# Nanobody variants against SecB

The target was preprotein translocase subunit SecB.

Target sequence: MKPAIELERYEIEELSYVRSVDNEDLGSDNLKLAIESGMTEDRKNGKVTLKAKFVDQGENKTIVARVSGYFTINSESEQENYLVVNGAAIIFPYLRSAISMVSSLDSSDAVLIPTVNILSLLEEQAKDK

Starting nanobody, numbered sequentially along the chain: DVQLVESGGGLVQPGGSLRLSCAASGFTIIRRNMGWFRQAPGKEREFIGAIEPILGFLYYAISERGRFTISRDNSKNTLYLQMNSLRPEDTAVYYCAAAVKRDLTFSDPDEYDYWGQGTLVTVSS

All structures and binding outcomes here were computed, and none was checked by experiment.

## CDR3 beside target Glu36

The first design changed the binder's CDR3 with Phe106Ile, and computed binding went up. Phe106 had only grazed Glu36, on a strand of the target. Ile106 rested against it and made a backbone hydrogen bond to it, while binder Ser107 gained backbone and side-chain hydrogen bonds to the same glutamate. Binder Asp103 lost its contact with target Arg66. The smaller side chain probably let the loop settle closer to the strand. This became the working design.

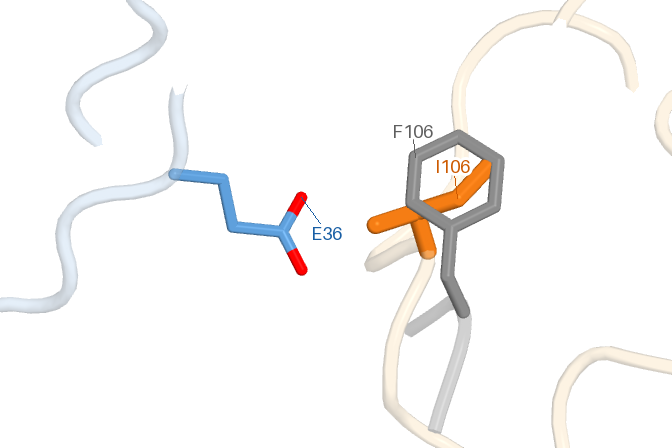
Phe106Ile beside target Glu36, with the old side chain in gray, the new one in orange and the target in blue. Throughout, dashed lines are the polar contacts of just the one model drawn; the text goes by what most predictions agree on, which may be fewer bonds.

Ile106Val shortened the same side chain, and the modelled interaction got stronger. Valine kept the backbone hydrogen bond to target Glu36 without packing against it, and binder Arg102 gained a salt bridge to target Glu11. This suggested that loop placement mattered more here than side-chain contact. Val106 was carried forward.

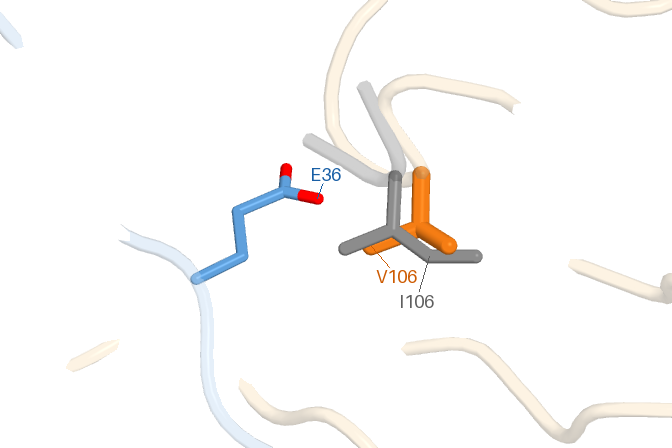
Ile106Val beside target Glu36.

## CDR2 position 57

Phe57Asn, in CDR2, was predicted to be very harmful. The phenylalanine ring had lain against target Met39, Thr40, Asn45, Gly46, Lys47 and Tyr70. A small polar amide would cover much less of that surface, though the variant could not be placed reliably enough to read its contacts. Phe57 stayed.

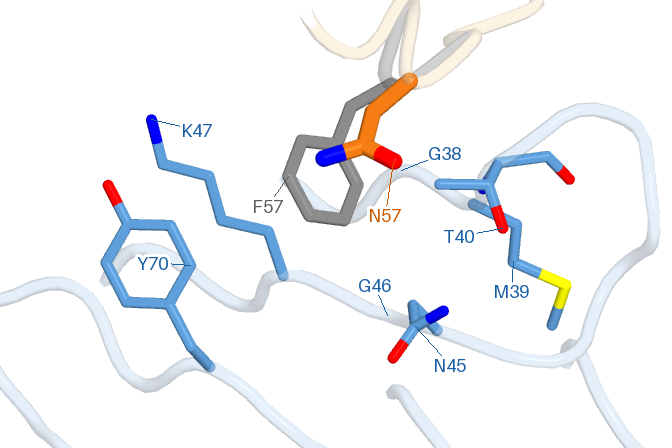
Phe57Asn laid onto the earlier pose, near target Met39, Gly46, Lys47 and Tyr70.

Phe57Trp put a larger aromatic ring there, and computed binding fell sharply. No dependable binding arrangement emerged, and the change was dropped. Aromatic character alone was apparently insufficient: the indole may have been too large or the wrong shape for the space phenylalanine occupied.

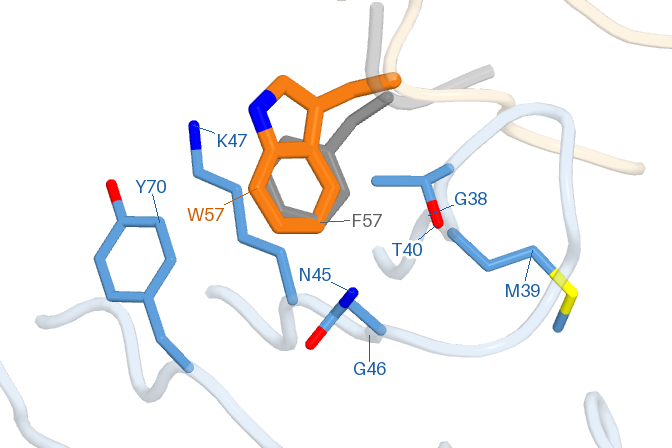
Phe57Trp with target Met39, Thr40, Lys47 and Tyr70.

The next design combined Phe57Ala with Leu104Gly in CDR3, and the predicted effect was strongly negative. Alanine removed the ring, while glycine could have loosened a stretch of backbone that had hydrogen-bonded to target Arg66. The modelled complex was too uncertain to separate these effects, and neither change was kept.

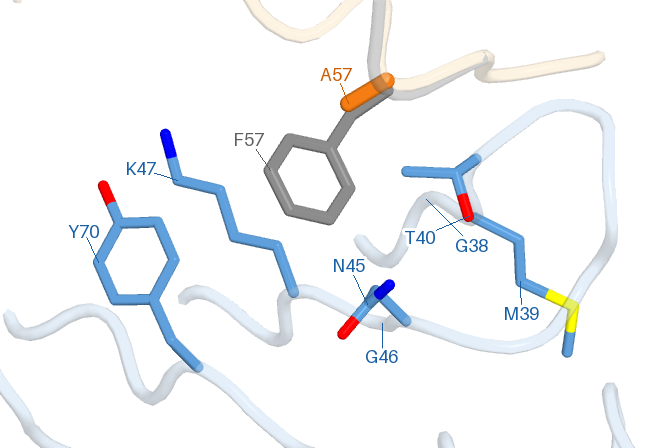
Phe57Ala overlaid on the earlier pose, with target Met39, Gly46, Lys47 and Tyr70.

## CDR3 near target Glu13 and Arg66

Asp103Tyr and Leu104Ile, made together, were expected to help. Binder Asp103 had held a negative charge close to target Glu13, and tyrosine kept that contact without the charge. Ile104 preserved leucine's backbone hydrogen bond to target Arg66. The gain came even though binder Arg102 lost its salt bridge to target Glu11 and now sat near the target's positively charged Lys47. Relief of repulsion at position 103 was a plausible cause, but neither change was tested alone. Both entered the working design.

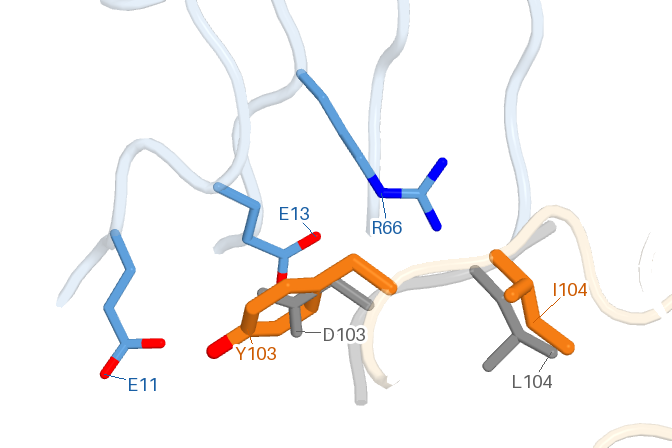
Asp103Tyr and Leu104Ile with target Glu11, Glu13 and Arg66.

## CDR2 and CDR3 along target residues 36 to 41

Gly56Asn, in CDR2, was predicted to be harmless but brought no gain. Asparagine, like glycine, only brushed target Met39 and Thr40, so the added side chain seemed to have little to engage. The working design kept Gly56.

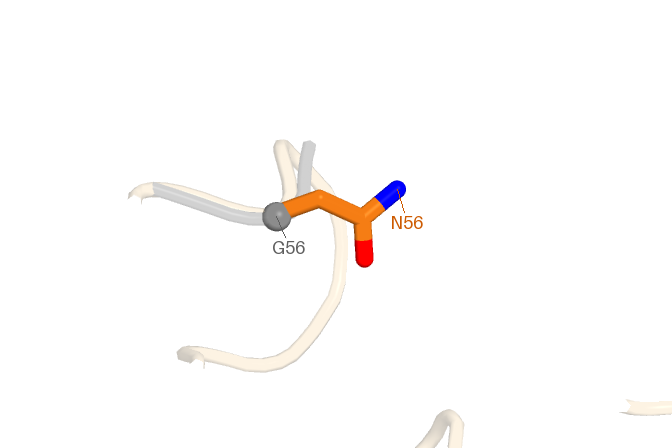
Gly56Asn, with no target residue close enough to be drawn.

With Gly56Leu and the CDR3 change Ser107Gly, the modelled interaction got weaker. Leu56 remained at the fringe of target Met39 and Thr40. Gly107 kept the backbone hydrogen bond to target Glu36 but lacked the hydroxyl that had supplied the side-chain bond. That loss was the likelier cause, although the pairing left it unproven. Both changes were set aside.

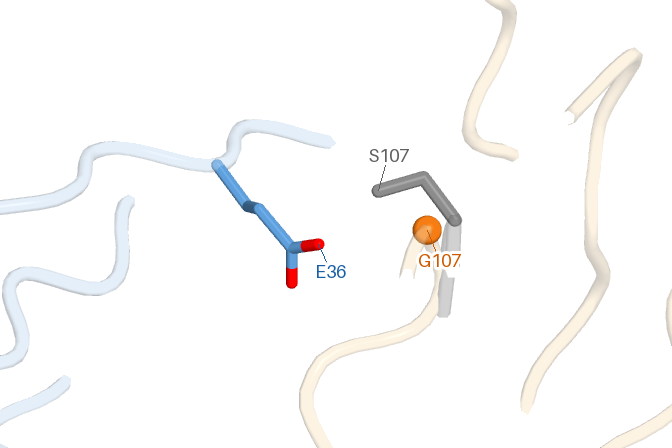
Ser107Gly beside target Glu36.

Leu58Tyr in CDR2, paired with Tyr103Arg in CDR3, was expected to hurt badly. Tyr58 retained the backbone-to-backbone hydrogen bond with target Met39 and the contact with target Glu41. Arg103 still lay against target Glu13 and added a salt bridge to target Glu11, and binder Arg102 was no longer close to target Lys47. However, binder Ile104 lost its hydrogen bond to target Arg66, and binder Glu52 stopped packing against Lys47. These losses may have outweighed the better charge pairing, but could not be assigned to either change. The pair was not adopted.

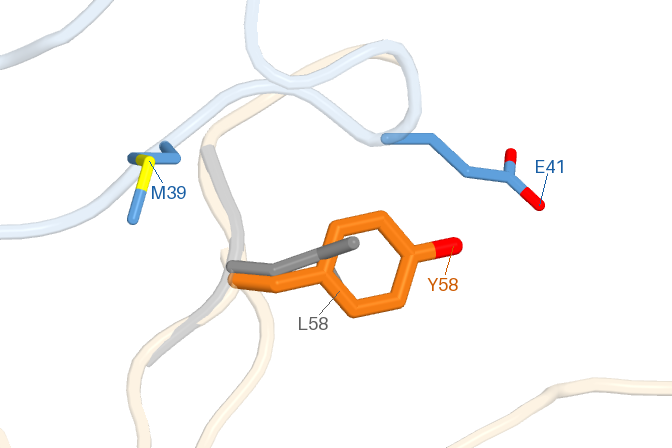
Leu58Tyr with target Met39 and Glu41.

Phe57Gln together with Val106Arg sent computed binding far down, and the binder's position became uncertain. Glutamine gave up the ring that had covered the target from Gly38 across to Tyr70. Arginine put a long, charged side chain where smaller ones had been favored. Either could have contributed, and the working design was unchanged.

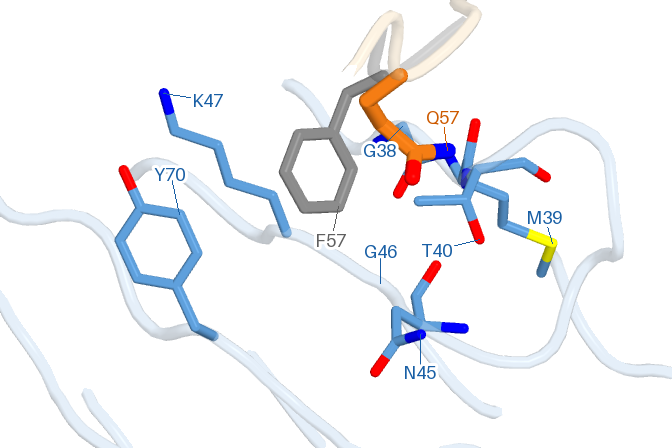
Phe57Gln laid onto the earlier pose, near target Gly38, Met39, Lys47 and Tyr70.

Leu58Met had an essentially neutral predicted effect. Methionine made the same backbone hydrogen bond with target Met39 and leaned on target Glu41 as leucine had. A bond between main-chain atoms needs no particular side chain, which may explain the tolerance. Leu58 was retained.

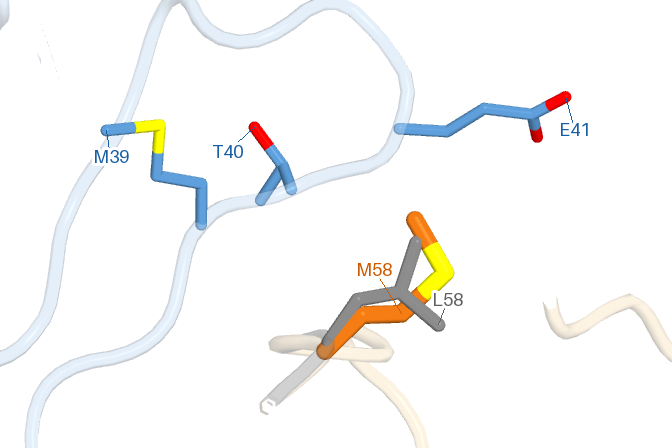
Leu58Met with target Met39, Thr40 and Glu41.

## CDR3 position 104

Ile104Glu made the modelled interaction much weaker. The glutamate formed salt bridges with target Lys51 and Arg66, but came close to the like-charged target Glu14, and the backbone hydrogen bond to Arg66 disappeared. Binder Tyr103 also lost its packing against target Glu13, while target Glu36 lost both its contact with binder Tyr59 and its bond to the backbone of binder Ser107. The new charge seemed to have pulled the loop out of place, so Ile104 stayed.

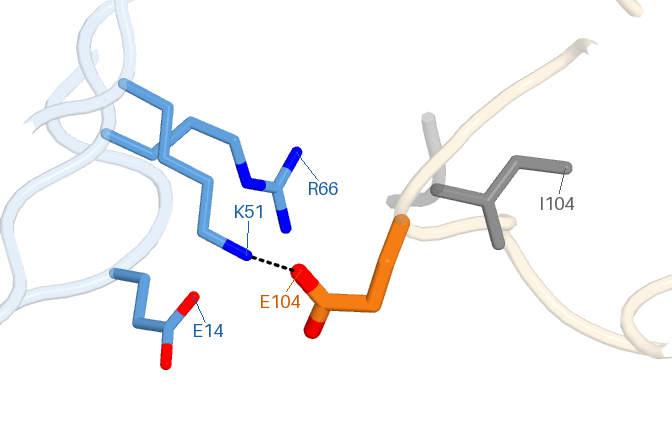
Ile104Glu among target Glu14, Lys51 and Arg66.

## CDR2 around target Met39 and Thr40, with CDR3 position 106

For Phe57Asp, the predicted effect was strongly negative. The variant yielded no trustworthy model of the complex and was discarded. Although target Lys47 bordered this site, a short acidic side chain apparently could not substitute for a broad nonpolar ring.

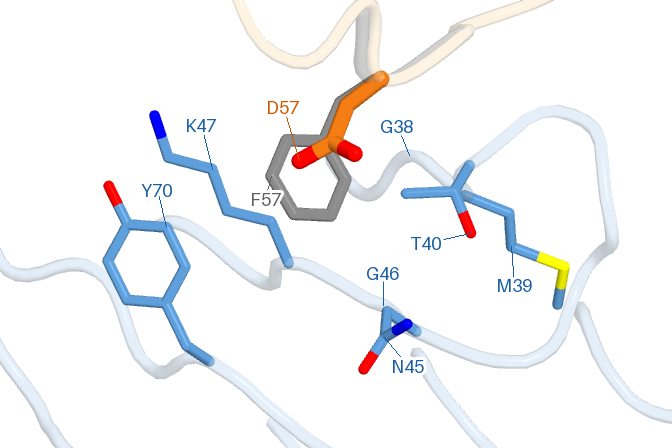
Phe57Asp overlaid on the earlier pose, with target Met39, Asn45, Lys47 and Tyr70.

Leu58Ile left computed binding about where it was. The backbone bond with target Met39 and the packing against target Glu41 both survived, suggesting that the side chain's branch point mattered little. The working design kept leucine.

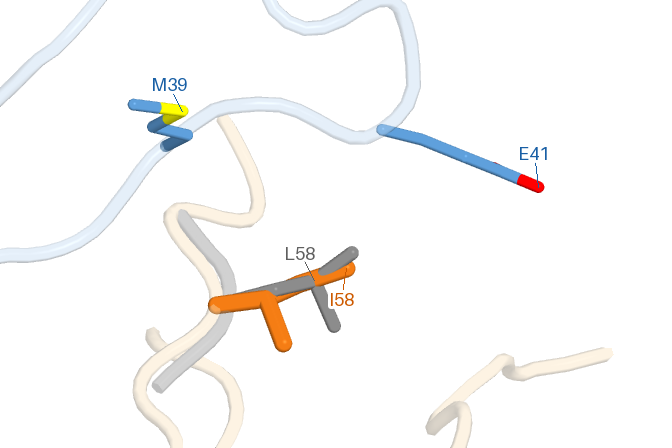
Leu58Ile with target Met39 and Glu41.

A design carrying Phe57Lys and Val106Leu was predicted to bind far more weakly. It could not be placed on the target with confidence, so the fate of the backbone bond from binder position 106 to target Glu36 was unknown. The result matched every other replacement of Phe57, although the larger Leu106 may also have played a part. Neither change went forward.

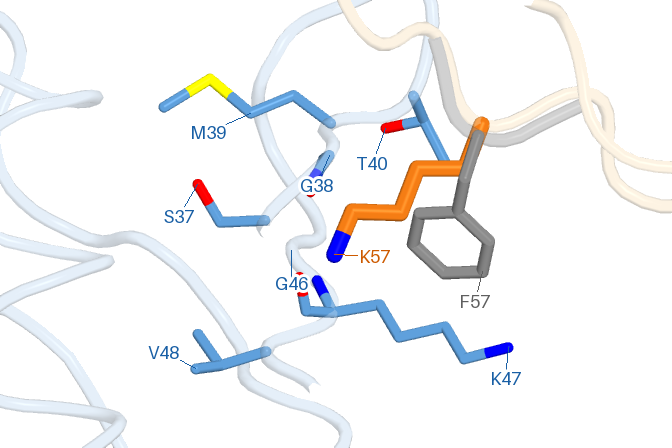
Phe57Lys laid onto the earlier pose, near target Ser37, Met39, Lys47 and Val48.

Leu55Gln was expected neither to help nor to hurt. Leucine had only skimmed target Thr40, and glutamine added equally faint contacts with target Arg9 and Tyr70. The position appeared too peripheral for its polarity to matter, and Leu55 remained.

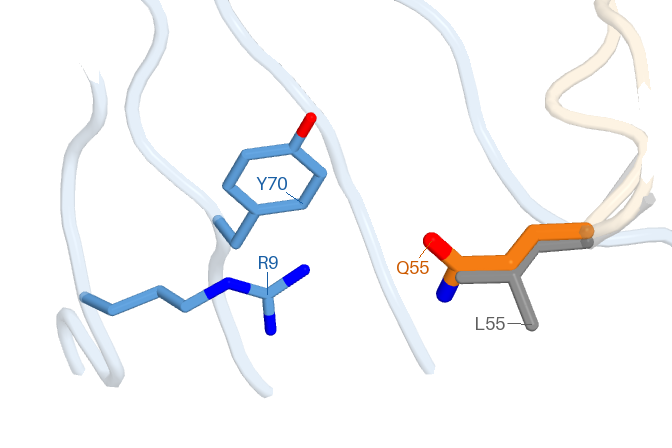
Leu55Gln with target Arg9 and Tyr70.

Combining Leu55Asn with Leu58Ile left the modelled interaction much the same. Asn55 stayed in marginal contact with target Thr40, and Ile58 again reproduced leucine's contacts with target Met39 and Glu41. This agreed with the single changes at both positions, and the pair was not taken up.

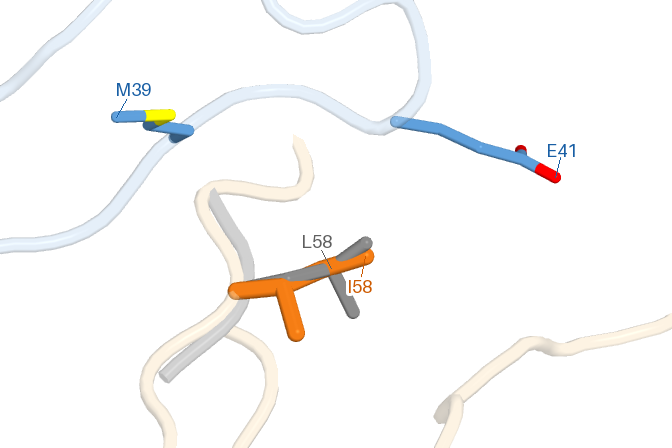
Leu58Ile in the paired design, beside target Met39 and Glu41.

## The whole interface

The best design in the series carried Asp103Tyr, Leu104Ile and Phe106Val, all in CDR3. Its predicted binding was far stronger than that of the starting nanobody, and its interface was modelled with confidence.

Final sequence: DVQLVESGGGLVQPGGSLRLSCAASGFTIIRRNMGWFRQAPGKEREFIGAIEPILGFLYYAISERGRFTISRDNSKNTLYLQMNSLRPEDTAVYYCAAAVKRYITVSDPDEYDYWGQGTLVTVSS

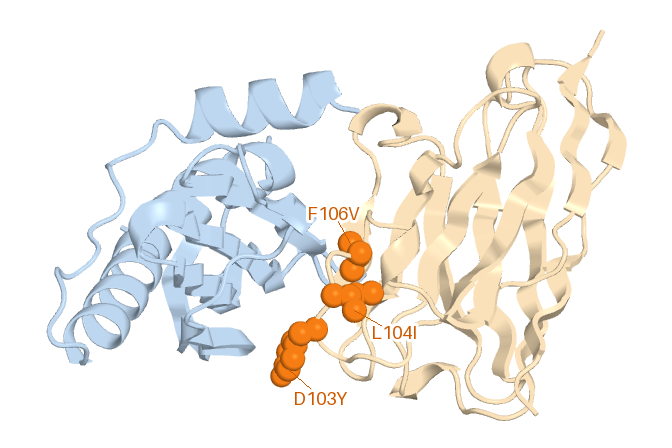
The final complex, with SecB in pale blue, the nanobody in pale orange and the side chains that differ from the start as orange spheres.

In CDR2, the predictions favored phenylalanine at position 57, spread over target Gly38 to Thr40, Asn45 to Lys47, and Tyr70. Position 58 supplied a backbone bond to target Met39 and accepted leucine, isoleucine or methionine, while positions 55 and 56 tolerated polar amides without benefit. Binder Tyr59 lay along target Glu36 to Gly38, and binder Glu52 and framework Arg65 formed salt bridges with target Lys47 and Glu80, respectively. Those three binder residues were never varied.

In CDR3, the predictions favored a small valine at 106 and serine at 107, both hydrogen-bonded to target Glu36. They also favored the uncharged pair of Tyr103 against target Glu13 and Ile104 with its backbone bonded to target Arg66. They argued against replacing Phe57, putting a bulky ring at 106, or adding charge around 103 and 104, where new salt bridges came with lost backbone hydrogen bonds and much weaker computed binding.